The target was a head-tail connector protein from Anaerotignum faecicola. Its binding site was a largely hydrophobic surface formed by several helices and a loop near the N terminus, bordered by charged residues.

Target sequence: MQKVVILMKLREVSAENLIRFAKIDDADEEPEVIEAIIEAGRKFVLSQTGLELEETDDKPDLAVAMLMVCADMYDNRSYETATGKAPSVNLAAQAIINQYCRNIL

Starting minibinder, 86 residues: SNSSYAYAFKLFLEIGQFLVPYMIPGSYKFLQKLFRGMMGGDREAFREAKRDFEEMLRENEEEFRREGLEEAYRELVRLYERIFER

In silico complex, binder last:
Amino acid sequence: MQKVVILMKLREVSAENLIRFAKIDDADEEPEVIEAIIEAGRKFVLSQTGLELEETDDKPDLAVAMLMVCADMYDNRSYETATGKAPSVNLAAQAIINQYCRNIL
Amino acid sequence: SNSSYAYAFKLFLEIGQFLVPYMIPGSYKFLQKLFRGMMGGDREAFREAKRDFEEMLRENEEEFRREGLEEAYRELVRLYERIFER
């Protein structure tokens, strides 16, 4: 009796997910920073797509996009200021987001 | 749009959706390299992603077996083959 695939909803993305996804070492970060990044990332995805949170429950792509965005936020915190850093890290996330928001006009 | 790009992007999404719920460590760097390789034509990034995925398969096989997730592991192997061998 095997589960074939488990899909993650945007609402389910947690600090623990991000820590593992990005291999964040606990030795040098504060839990409050990770939680702030999680909330900012979820809000960003919702804002960019224009979807209500409940509308994202059947769109597991968006959980991947959120984690990519959050990991990028963490990396920029670790190395340099967010200003001036190359946005290439966000290209995958933007490609995913664009699937849902391109026709909002 | 371009059917080659569309197919590659669909496959990228498929692997990303698969990896995230199992919380395989390092998926962020792997997915970055894979996207650059598949979508951006970055041969070095693609080669690095292939190595990452091979390591992922090797390091997690026993755990998937222990957890009764053999079908999920077989799907992961199929995704590897679709991306890197065909």

All structures and binding outcomes described here came from computation, and none was measured.

In the starting design, binder helix 1 laid F9, F12 and L13 against target A92, A95, I96 and Q99, while binder V20 met target M8, F21 and L67. The following loop and the start of helix 2 formed backbone hydrogen bonds with target R20 and F21. Helix 2 also set Y28 and L31 against target F21 and M68, and F35 against target L91, A92 and A95. This design served as the current lead until a variant surpassed it.

In round 1, L13F made predicted binding much weaker. Binder L13, in helix 1, had rested against target I96, whereas the phenylalanine lay against target D61. The rigid ring probably fitted poorly where the leucine had been, giving up a hydrophobic partner for a charged one.

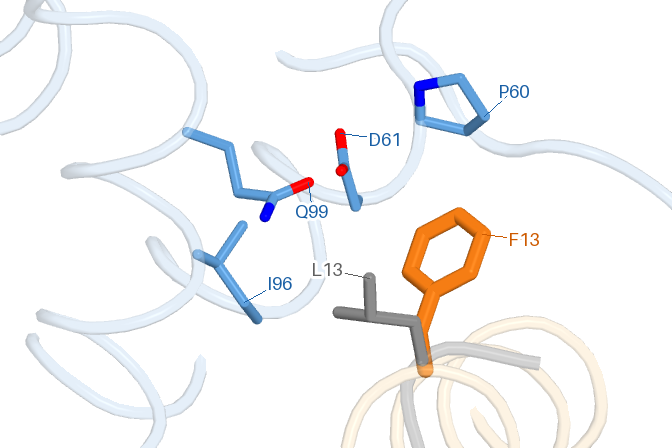
L13F near target D61 and I96, with the old side chain in gray, the new one in orange and target residues in blue. Each close-up shows one of several predicted models, with close polar atoms joined by dashes; the text follows the consensus of the predictions, so the two can differ.

Round 2 introduced F9W/Y28W/Q32R, and the modelled interaction got much weaker. Binder F9 had covered target A95, I96 and Q99, binder Y28 had sat among target F21, A22, M68 and A71, and binder Q32 had grazed target M68. The variant could not be placed reliably on the target. The larger side chains may have crowded the interface, but their effects could not be separated.

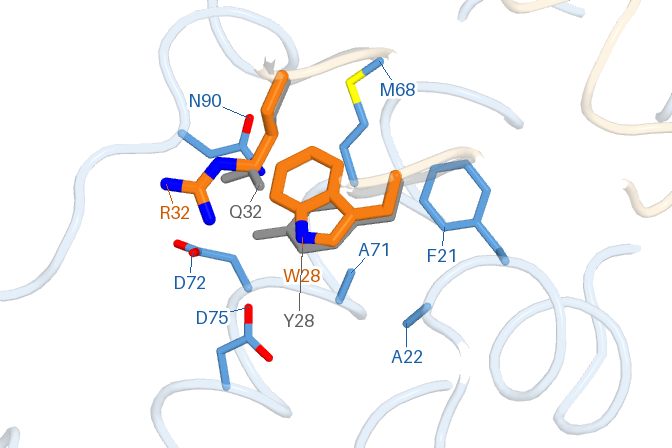
Y28W and Q32R with target F21, M68, D72 and N90.

Y28I, in round 3, gave far weaker predicted binding. The isoleucine touched target F21, L67 and M68, but lacked the tyrosine's contacts with target A22 and A71 and its backbone hydrogen bond to target F21. Contacts along binder helix 1 also shifted. A short, β-branched side chain apparently could not stand in for the ring.

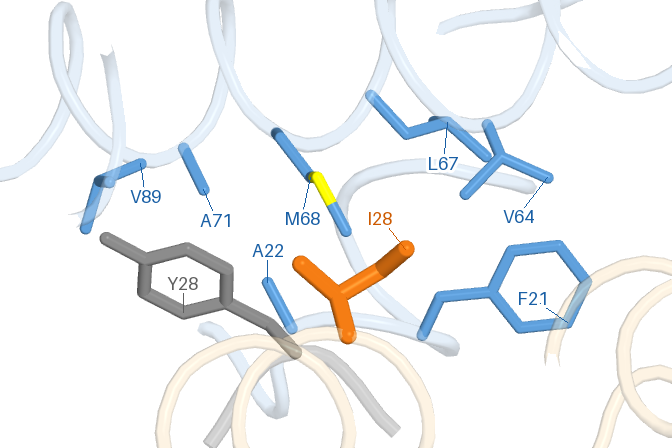
Y28I among target F21, A22, L67, M68 and A71.

With M23Y/F35N/E70L in round 4, predicted binding was much weaker. Binder M23 had lain along target E16, N17 and R20, while binder E70, in helix 4, had made no consistent contact. No dependable bound structure emerged. Polar asparagine would plausibly suit target L91, A92 and A95 less well than phenylalanine, although that substitution was not tested alone.

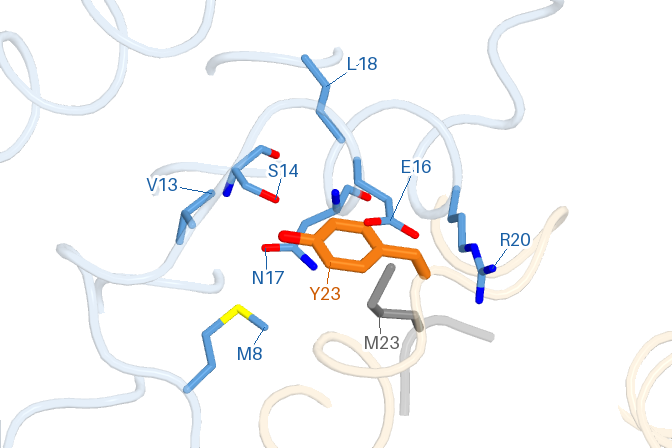
M23Y, with the variant overlaid on the earlier design's pose, near target E16, N17 and R20.

Round 5 combined Q32M/F35Y/A72G and left the modelled interaction about the same. Binder M32 reached target M68 and N90, but binder L31 lost its own contact with M68, possibly offsetting the gain. Binder Y35 kept the phenylalanine's partners, and A72G in helix 4 removed only a marginal contact with target V4. The starting design was retained.

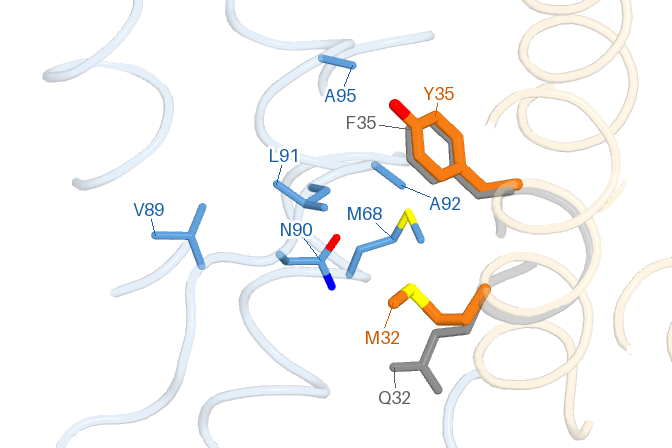
F35Y and Q32M beside target M68, N90, L91 and A92.

F35Y alone, in round 6, produced no appreciable change in predicted binding and was not kept. Either ring covered target L91, A92 and A95, suggesting that the hydroxyl was tolerated but added little.

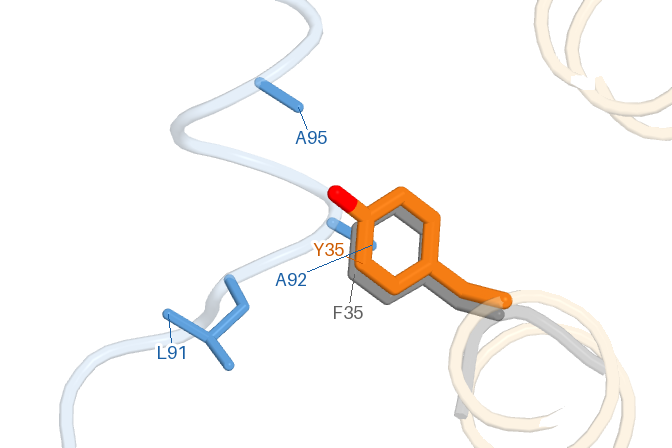
F35Y with target L91, A92 and A95.

In round 7, Y28L made the modelled interaction far weaker. The binder could no longer be positioned with confidence, so the leucine's contacts were unknown. Together with Y28I, this suggested that hydrophobicity alone was insufficient in the pocket formed by target F21, A22, M68 and A71.

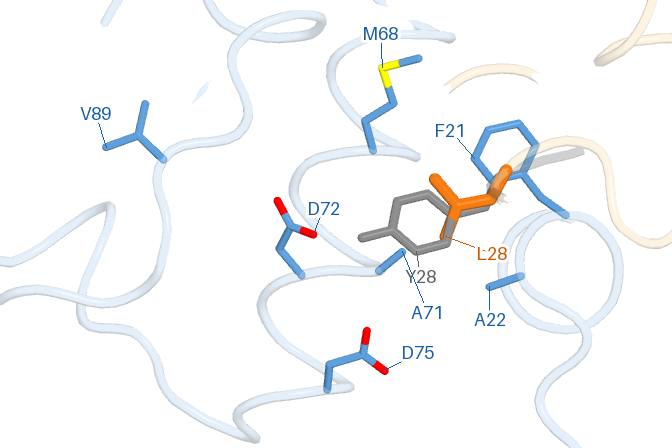
Y28L among target F21, A22, M68 and A71.

Round 8 tested M23G, and predicted binding became stronger. In the binder loop, the methionine's packing against target E16, N17 and R20 gave way to a hydrogen bond from the glycine backbone to R20. Removing a long nonpolar side chain from this polar rim may have let the main chain approach more favorably. This variant became the current lead.

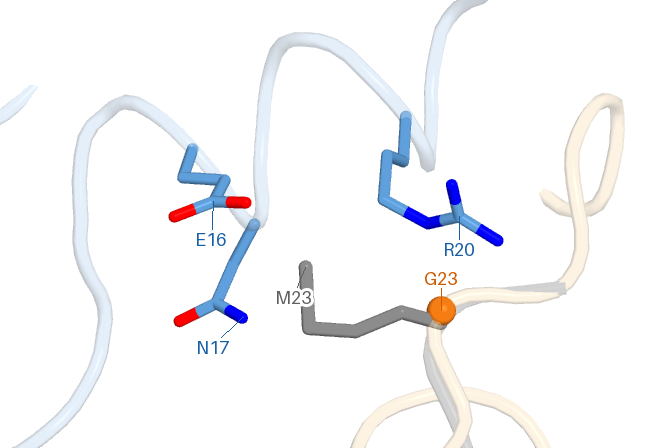
M23G beside target E16, N17 and R20.

Adding P21T in round 9 strengthened the modelled interaction. Binder P21, near the end of helix 1, had touched target I6 and L7. Threonine kept the L7 contact and formed a hydrogen bond to the backbone of target M8, plausibly a benefit of replacing proline, which cannot donate one. Elsewhere, binder Q17 and E75 met target L7 and K3, respectively, while binder Y22 and P25 left target I6 and K23. The current lead now carried P21T/M23G.

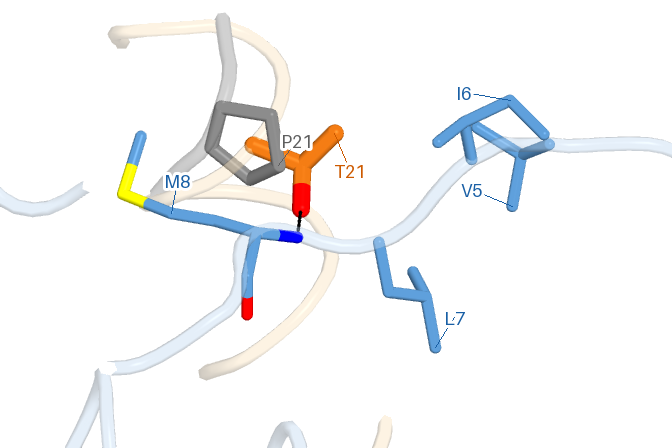
P21T alongside target V5, I6, L7 and M8.

For Q17L/G26Y/L31I in round 10, predicted binding was much weaker than for the current lead. Binder residue 17 moved from target L7 to P60 and D61. Binder Y26 kept the backbone hydrogen bond with target R20 and added contact with target K23, while binder I31 still met target F21 and M68. These contacts did not explain the loss.

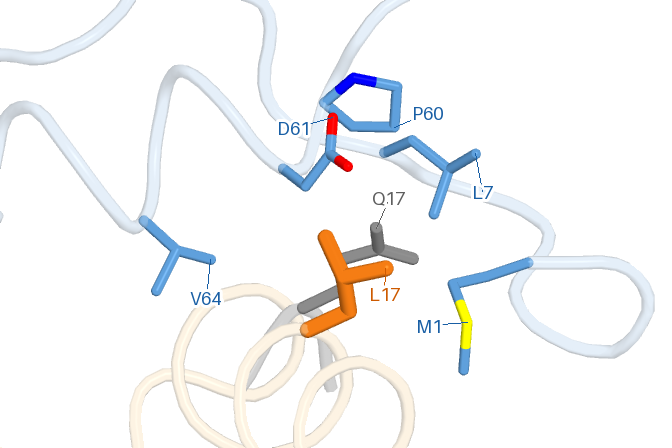
Q17L near target L7, P60 and D61.

Round 11 introduced Y28P, which weakened predicted binding. Proline touched target F21, A22 and A71, but lost the M68 contact and the hydrogen bond that tyrosine by then made to target D72. Backbone hydrogen bonds from binder residues 28 and 26 to target F21 and R20 also disappeared, perhaps because proline lacks an amide hydrogen and constrains the chain. A new hydrogen bond between binder Q32 and target D72 may have cushioned the loss.

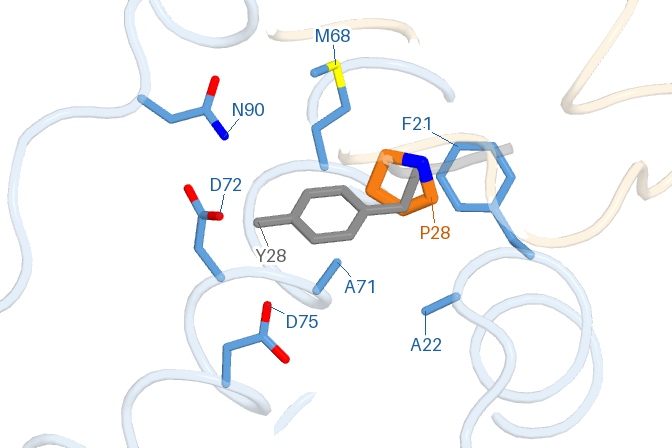
Y28P among target F21, A22, A71 and D72.

With Y5R/Q17V/I24V in round 12, the modelled interaction got stronger. Binder V17 lay against target P60 and D61, whereas glutamine had met target L7. Neither R5 in binder helix 1 nor V24 in the loop contacted the target consistently, and binder E75 lost target K3. A compact side chain may have suited position 17, but leucine had reached the same partners in round 10, and no substitution was isolated. All three were carried into the current lead.

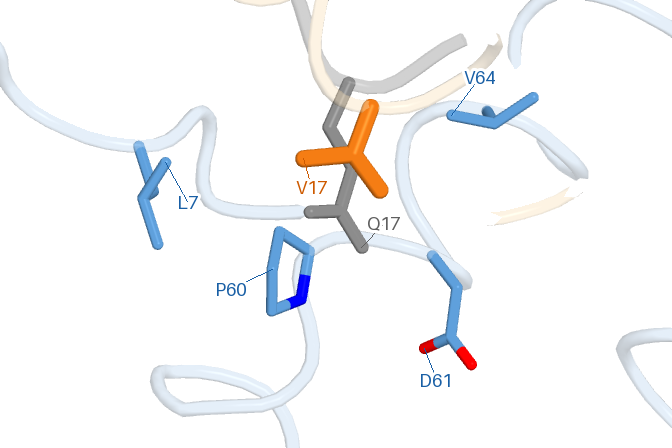
Q17V near target L7, P60, D61 and V64.

M39L, in round 13, left predicted binding essentially unchanged and was not adopted. Neither side chain at this helix 2 position engaged the target consistently.

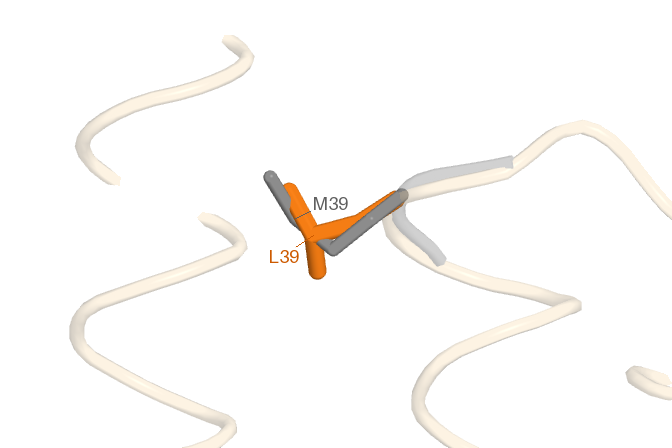
M39L in the binder, with no target residue close enough to be drawn.

Round 14 applied F35Y to the current lead, and the modelled interaction stayed about as strong. The ring again covered target L91, A92 and A95. Binder P25 gained contact with target R20, and binder Y28 a hydrogen bond to target D75, without evident benefit. Phenylalanine was retained.

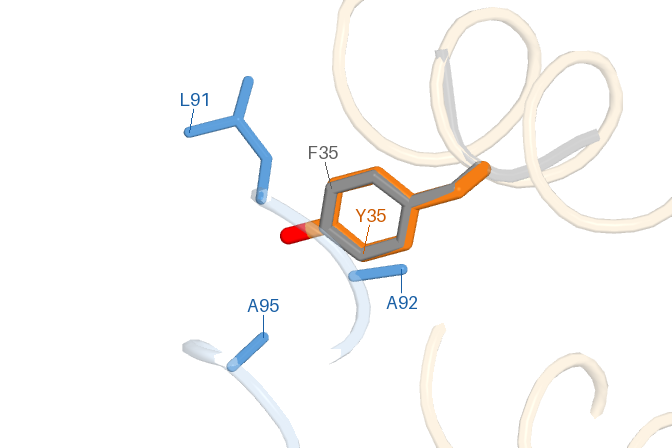
F35Y beside target L91, A92 and A95.

In round 15, L13I made little difference to predicted binding and was set aside. Isoleucine touched target D61, as phenylalanine had, but also preserved the leucine's contact with target I96. This suggested that losing I96 had mattered more in round 1 than approaching D61.

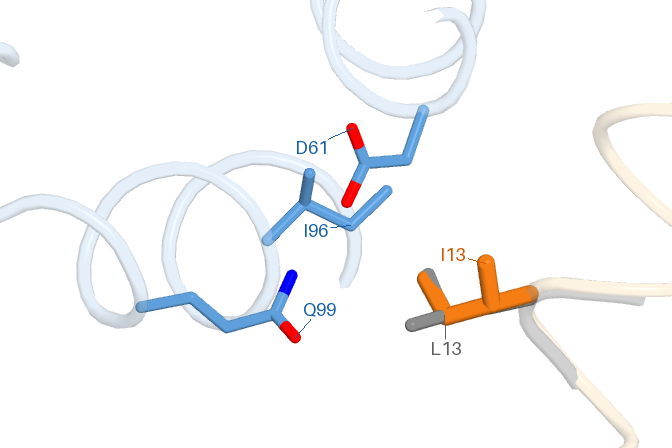
L13I with target D61, I96 and Q99.

Round 16 tested G23A, and predicted binding held level. Alanine preserved the backbone hydrogen bond to target R20, consistent with a small residue being sufficient here. New interactions, including a salt bridge from binder E63 to target R20 and a hydrogen bond from binder Q32 to target N90, brought no net gain, and glycine stayed.

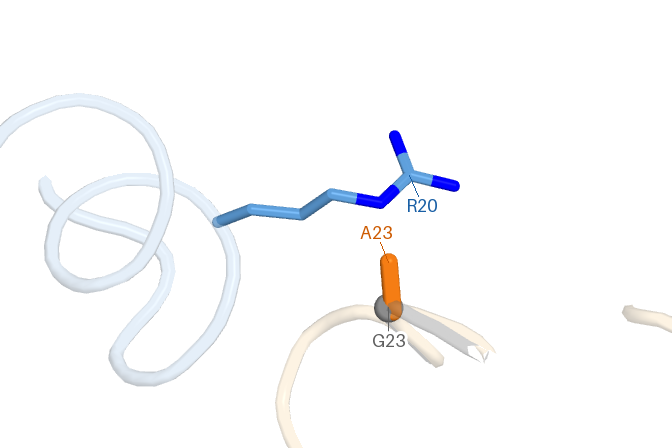
G23A next to target R20.

P25K/G26D/Y28F, in round 17, left the modelled interaction much as it was, and the current lead stood. Binder K25 lay against target R20, which proline had only brushed, and binder D26 touched target K23 while keeping the backbone hydrogen bond to R20. Binder F28 reproduced the tyrosine's packing and backbone hydrogen bond, but not its hydrogen bond to target D72. The ring therefore seemed more important than the hydroxyl, although the loop substitutions could have compensated.

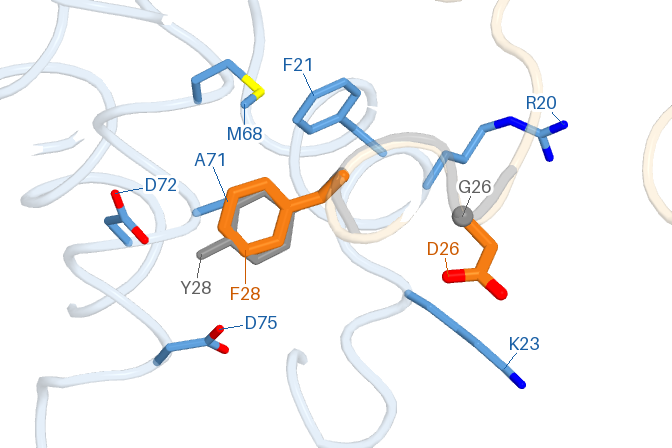
Y28F and G26D with target R20, F21, K23, M68 and D72.

The best design was that of round 12, carrying Y5R/Q17V/P21T/M23G/I24V. Its predicted binding was far stronger than that of the starting design, and its interface was modelled with confidence.

Final sequence: SNSSRAYAFKLFLEIGVFLVTYGVPGSYKFLQKLFRGMMGGDREAFREAKRDFEEMLRENEEEFRREGLEEAYRELVRLYERIFER

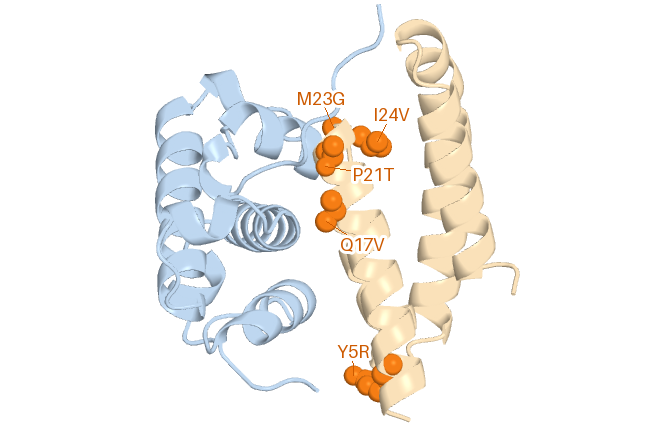
The final complex, with the target in pale blue, the binder in pale orange and side chains that differ from the start as orange spheres.

Overall, the predictions favored a six-membered aromatic ring at binder position 28, seated among target F21, A22, M68 and A71, together with backbone hydrogen bonds from binder residues 26 to 28 to target R20 and F21. Hydrophobic binder residues F9, F12, V20 and L31 extended the interface, along with leucine or isoleucine at position 13 against target I96, and phenylalanine or tyrosine at position 35 over target L91, A92 and A95. At the edges, they favored glycine or alanine at binder position 23 beside target R20, and threonine over proline at position 21 beside target L7, although its hydrogen bond to target M8 did not persist in the final model. Valine at binder position 17 was supported only in combination. The clearest things to avoid, on these predictions, were isoleucine, leucine or proline at binder position 28 and phenylalanine at 13, while tryptophan at 9 or 28, tyrosine at 23 or 26 and asparagine at 35 remained suspect from combined substitutions only.